Student: The target is a SPOR domain-containing protein from Sterolibacteriaceae, possibly just one domain of it. Its sequence is: MPAADAGGQWVVQLGAYKEAANVKLLLSKLKGVNVPAYVEKYDSPQGTRTRVRAGPFATQEAAEKARARIKIIGVDGPVAPK

The starting design is a 68-residue minibinder: NNGGFPFDYSSEEFSSLVQDYKFSMENIEEAFKKGKISAREARRQFRALLRQFKREFRAYKKAKKAKQ

The two are predicted to dock like this:
């Protein structure tokens, strides 16, 4: 059962940020290269953090292509299943 | 490894720390360019940001060392 062809959900993990302004900046940069993205807030001992992920993508290949586009704006992170 | 200095620079945690610092610098620069803050205030914010980054980097190093 190949996960790459199963229509699973794949993302590019772009980090977890404390400052909302930095999340906004990253999302703006991702929009500039036509990469879909979403955020997930979570609590940490140092306060709320916002995780930014590109995707979701239907295939790992699509996520890797998106990762290459993200590198254009000077940002990188691993591809992982959602 | 290189004397325990320090680090698995490929880790998501380290990348987030560096990218967060970089974006915060960009936001201060933009605010100054847009006239939202004075040059004095921008310098104050850059200094505070550098202190914060140093604290976070030290904490990151301590946490990675504790997991060895």

How does it sit on the target?

Tutor: The prediction finds no definite place for it. All the structures and binding outcomes we discuss are computed, not measured.

Student: Can you assess whether the mutation K22F makes it a better or a worse binder?

Tutor: A worse one, by prediction. The binder's first helix trades a charged lysine for an aromatic ring. Neither version docks convincingly, so contacts cannot explain the drop.

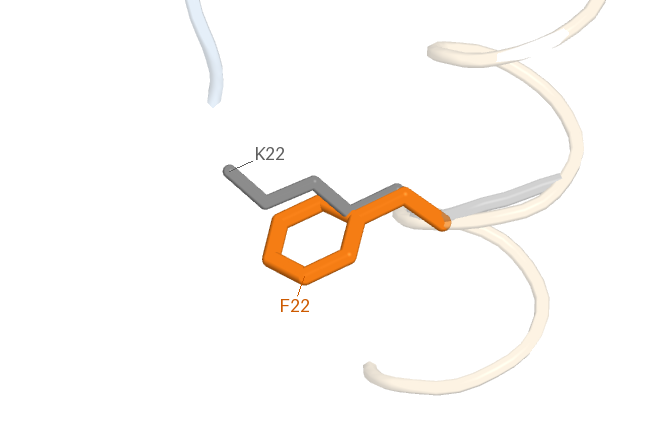
K22F, with the old binder laid onto the new pose, the old side chain gray and the new one orange; target residues, otherwise blue, are too distant to appear. The close-ups each come from a single predicted structure, whose polar contacts are dashed; only those that persist from model to model count as bonds in the text.

Student: Tighter or looser binding after E12I?

Tutor: Neither, really, in the model. Replacing this first-helix acid with hydrophobic isoleucine leaves the binder just as unsettled, so the starting design stays.

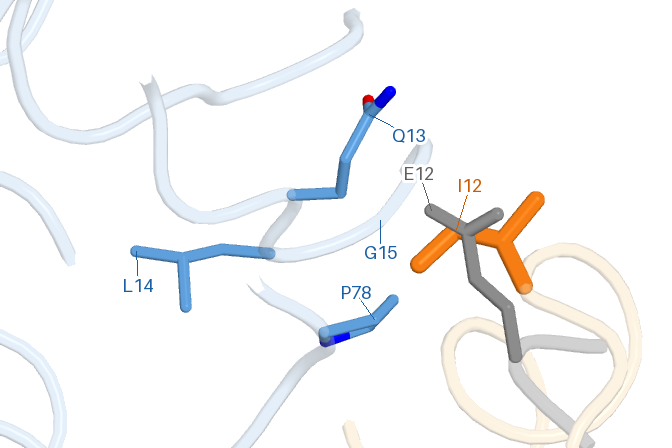
E12I beside target Q13, L14, G15 and P78.

Student: Tell me plainly whether S15R helps or harms binding.

Tutor: It is predicted to help. The binder now takes a definite pose, with R15 on its first helix resting against target G77. Arginine may reach a loop that serine is too short to touch. This candidate becomes the best design so far, and S15R carries forward.

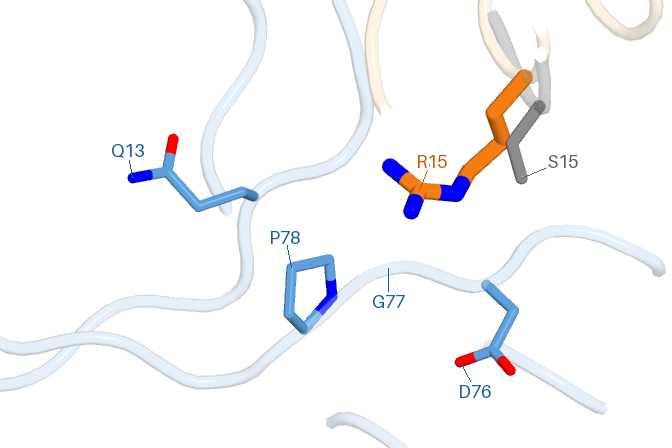
S15R beside target Q13, D76, G77 and P78.

Student: Does that design bind better with R15Q+Q19L+E26S?

Tutor: No, predicted binding is worse. Q15 only grazes target Q13, D76, G77 and P78. Binder Q19 hydrogen-bonds to target Y17 and the backbone of target L14 and D76, whereas leucine keeps only the packing against that tyrosine. S26 gives up a salt bridge to target K29. Binder S16 gains contact with target G15, but the losses seem to outweigh it, and no single mutation can be blamed.

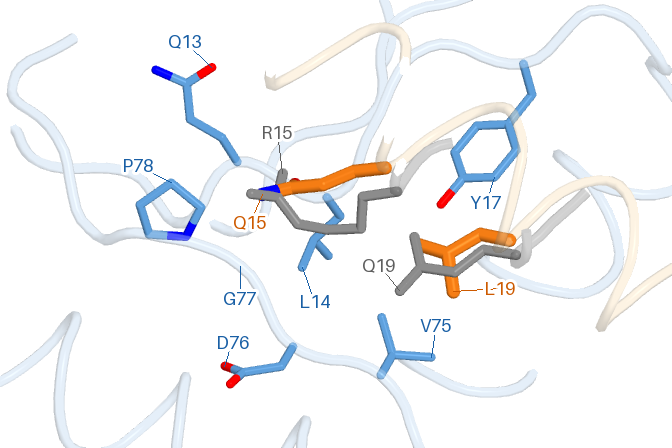
Q19L and R15Q with target residues including L14, Y17, D76 and G77.

Student: Does N27A weaken or strengthen binding?

Tutor: It weakens it, in the prediction. Binder N27, on the first helix, hydrogen-bonds to target N22. Alanine has no amide to offer, which may be why the pose becomes uncertain.

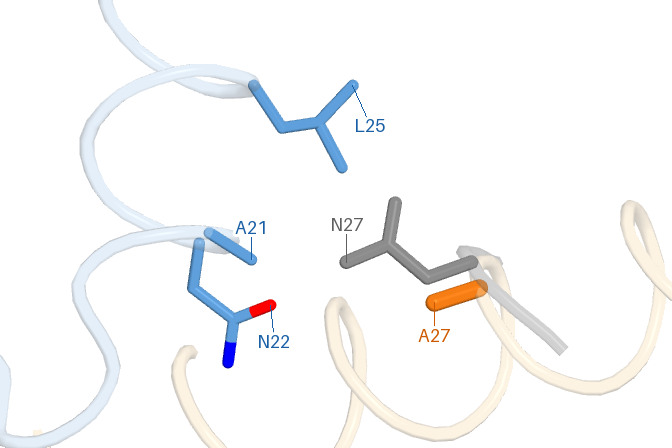
N27A beside target A21, N22 and L25.

Student: Would F23W+S24N+N27W make a better or a worse binder?

Tutor: A worse one is expected. Binder F23 nestles among target Y17, N22, L25, L26, K29 and V75, a largely hydrophobic patch, while binder S24 and N27 hydrogen-bond to target N22. The candidate has no reliable placement. Two tryptophans may crowd this stretch, though the three effects cannot be separated.

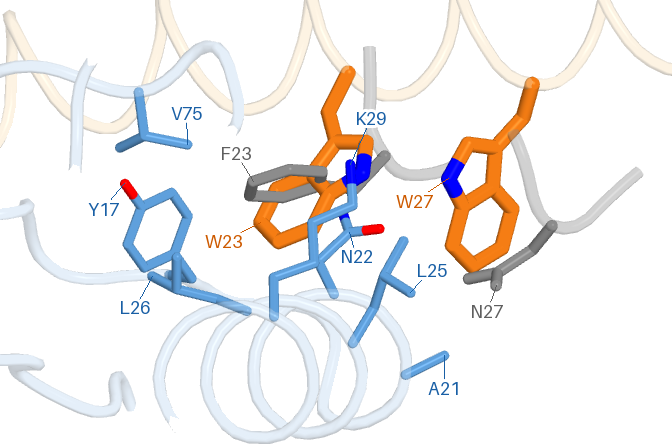
F23W and N27W with target residues including Y17, N22, L25 and L26.

Student: Tighter or looser after K22L+F23H+S24H?

Tutor: Far looser, as modelled. Binder K22 donates a hydrogen bond to the backbone of target G74, which a leucine side chain cannot do. The histidines put a more polar ring at the hydrophobic patch and a bulkier group next to target N22. Any of these could explain why the binder no longer settles.

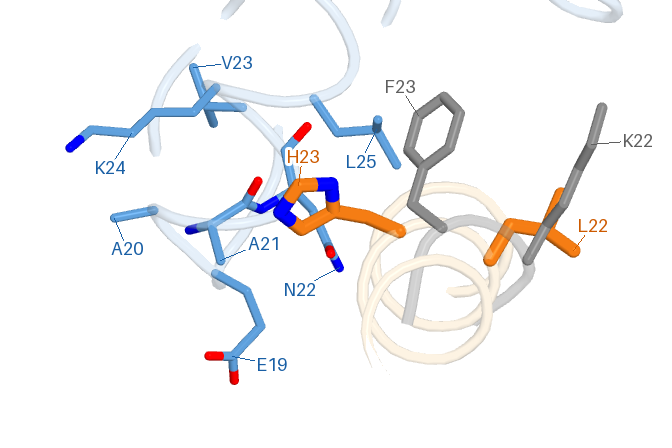
F23H and K22L laid onto the earlier design's pose, with target residues E19 through L25.

Student: Plainly, does E56V help or harm?

Tutor: It harms predicted binding. E56, on the binder's second helix, forms a salt bridge with K18 in a target loop. Valine is short and uncharged, and the docking becomes doubtful, probably for want of that pairing.

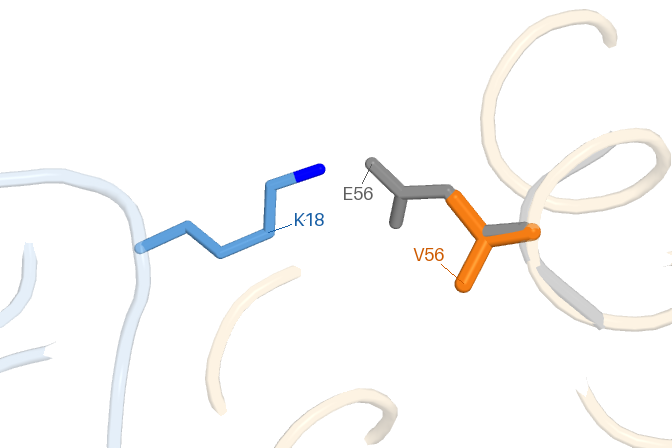
E56V laid onto the earlier design's pose, beside target K18.

Student: Is binding better with R15M+F23L+S24N?

Tutor: No, it is computed to be worse. M15 lies against target D76 instead of G77. L23 still meets target N22, L25 and K29 but loses target Y17, L26 and V75. Binder N24 keeps the hydrogen bond to target N22, and binder Q19 picks up target V75. Thinner packing may contribute, but the result belongs to all three mutations together.

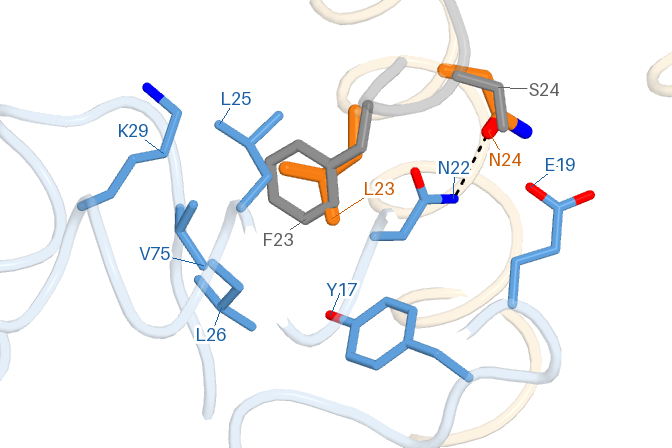
F23L and S24N with target residues including Y17, N22, L25 and K29.

Student: Does K22L alone weaken or strengthen binding?

Tutor: It greatly weakens predicted binding. Leucine removes the amine that bonds to the backbone of target G74, and no clear pose remains. That suggests this exposed piece of loop suits a hydrogen-bond donor.

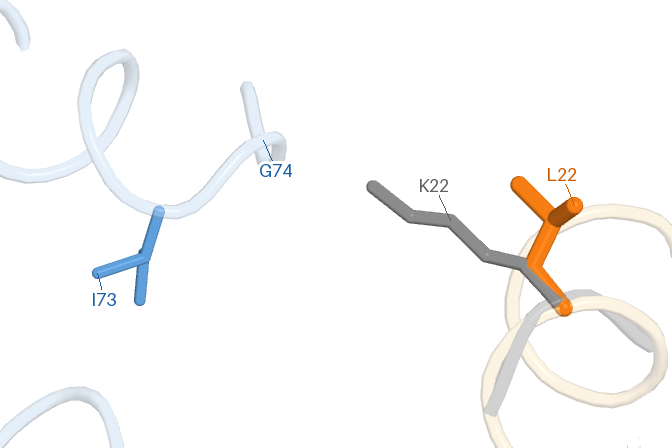
K22L laid onto the earlier design's pose, beside target I73 and G74.

Student: How would you assess E26H, as a better or a worse binder?

Tutor: Worse, by prediction. E26, on the binder's first helix, pairs with K29 on the target's helix. Histidine is mostly neutral and probably cannot replace that salt bridge, and the placement turns uncertain.

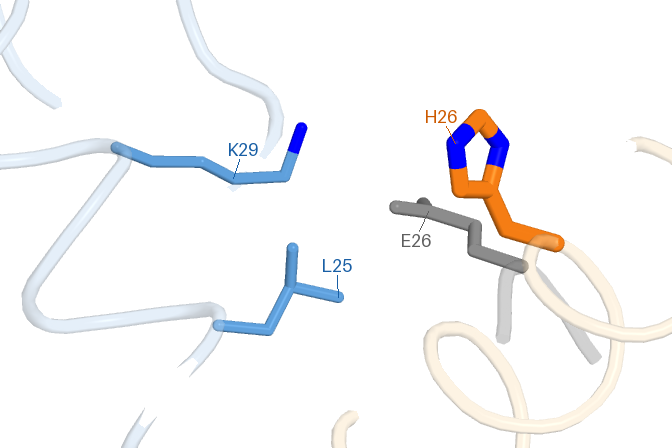
E26H beside target L25 and K29.

Student: Tighter or looser binding after K22T?

Tutor: Much looser, the model says, and without a dependable pose. Threonine can donate a hydrogen bond, but it is probably too short to reach target G74 as lysine does. Polarity alone seems insufficient here.

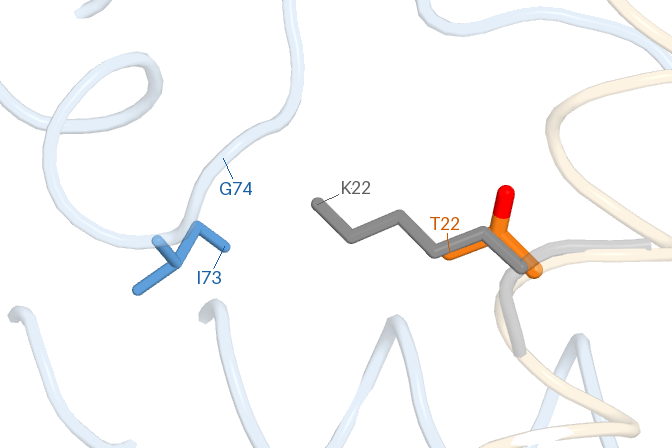
K22T laid onto the earlier design's pose, beside target I73 and G74.

Student: Tell me whether E56M helps or harms.

Tutor: It is predicted to harm binding badly. Methionine is about as long as glutamate but cannot form the salt bridge with target K18, and the binder loses its defined position. Taken with E56V, this points to charge as the useful feature.

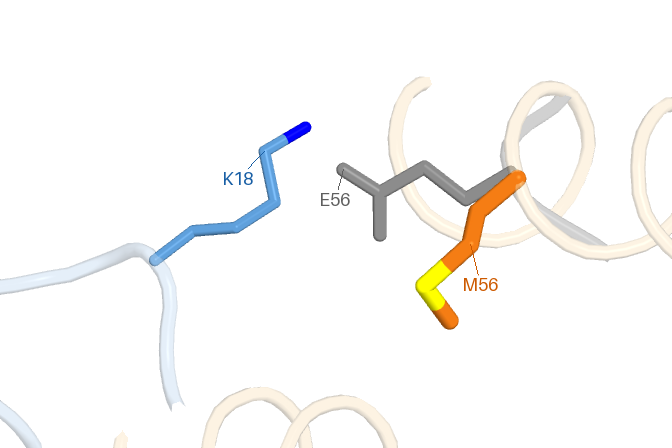
E56M laid onto the earlier design's pose, beside target K18.

Student: Does the binder do better with E12S?

Tutor: No, worse in the prediction. In the best design so far, E12 forms a salt bridge with R51 on a target strand. Serine lacks the charge and reach, and the pose becomes unclear. E12I may have been harmless because the starting design had no settled bridge to lose.

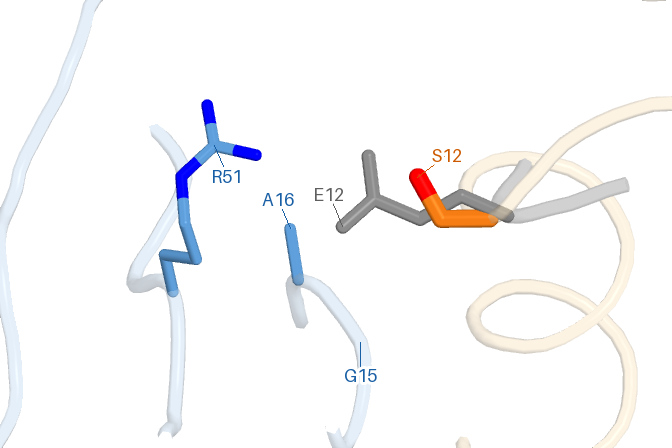
E12S beside target G15, A16 and R51.

Student: Does E12K weaken or strengthen binding?

Tutor: It weakens it sharply, as computed, leaving no convincing docking. Lysine removes the acid and would bring a positive charge near target R51. Repulsion could explain why it costs more than serine.

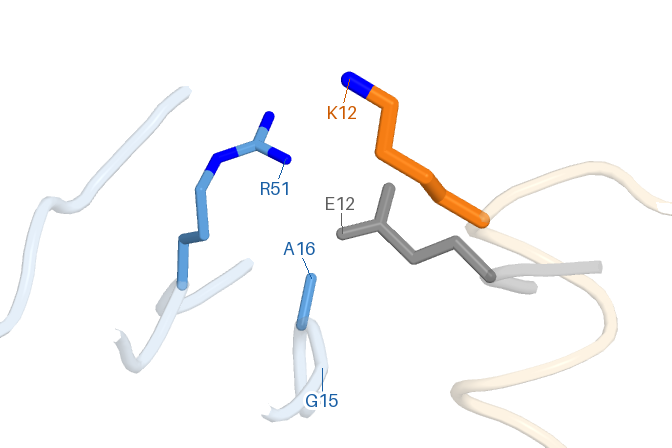
E12K beside target G15, A16 and R51.

Student: Does Q19M turn this into a better or a worse binder?

Tutor: A better one, by prediction. This first-helix position gives up its hydrogen bonds to target L14, D76 and Y17 but still presses against the tyrosine. Binder S24 gains a backbone hydrogen bond to target N22, and binder E26 meets target L25, while binder R15 leaves target G77. Flexible, nonpolar methionine may suit the ring without the cost of burying an amide. Leucine appeared here only with other mutations, so it offers no clean comparison. The best design so far is now S15R+Q19M.

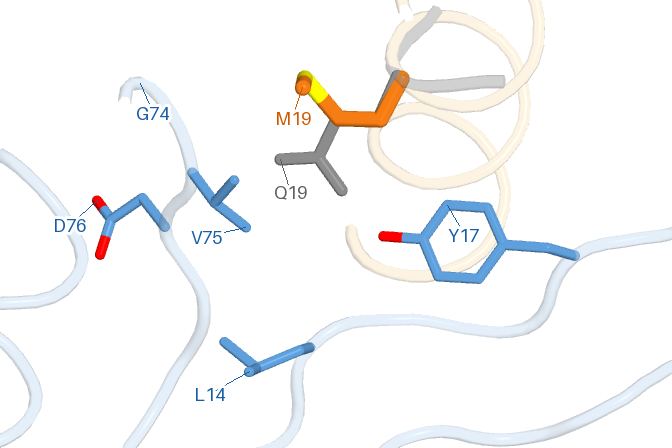
Q19M beside target L14, Y17, G74, V75 and D76.

Student: Tighter or looser after D20G+F23L+F57Y?

Tutor: Far tighter, in the model, and all three carry forward. Binder D20 leans on target Y17 and hydrogen-bonds to target N22 and the backbone of target K18. Glycine keeps only the bond from its own backbone to target N22. L23 touches the same target residues as F23 now does, namely Y17, N22, L25, L26 and K29, and binder M19 gains target V75. Position 57, on the binder's second helix, makes no lasting target contact either way.

Smaller side chains may let the helix sit more snugly, but the contacts do not fully explain so large a gain. No mutation earns the credit alone, and F23L also appeared in a losing candidate.

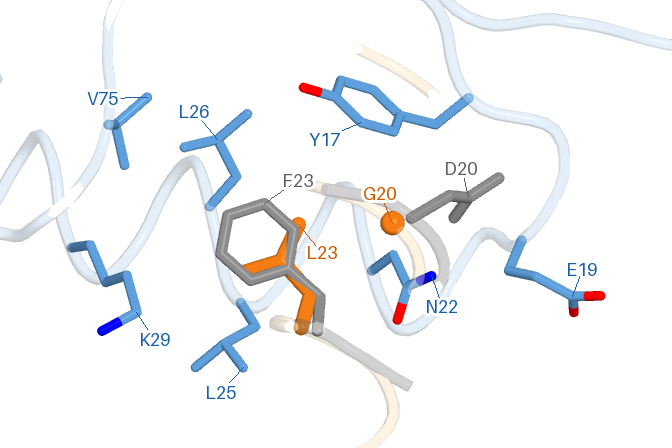
F23L and D20G with target residues including Y17, N22, L25, L26 and K29.

Student: Which design is best overall?

Tutor: S15R+Q19M+D20G+F23L+F57Y, which has a confidently modelled interface and is predicted to bind far better than the start. Its sequence is: NNGGFPFDYSSEEFRSLVMGYKLSMENIEEAFKKGKISAREARRQFRALLRQFKREYRAYKKAKKAKQ

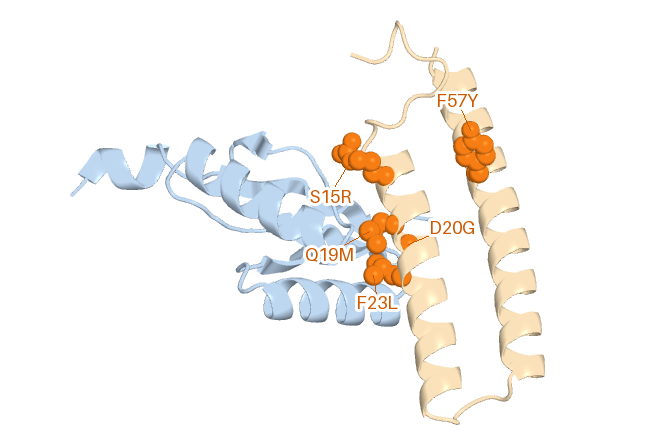
The whole final complex, with the target pale blue, the binder pale orange and side chains that differ from the start as orange spheres.

Student: So what does this target want from a binder?

Tutor: The predictions favor a helix with a hydrophobic center, where binder M19 meets target Y17 and V75, and binder L23 covers the patch around target Y17, L25 and L26. Beside it, target N22 takes hydrogen bonds from the backbone of binder G20 and from the small polar S24 and N27. The binder's long R15 rests on target P78, and its S16 bonds to the backbone of target A16.

They also favor acids around that center, with binder E12, E26 and E56 facing target R51, K29 and K18 respectively. Lysine is preferred at binder position 22, since every replacement fared worse, although its bond to target G74 is not among the final contacts.

The predictions argue against neutralizing or reversing those acids, removing the amide of binder N27 and, less certainly, putting larger or more polar rings at binder positions 23, 24 and 27.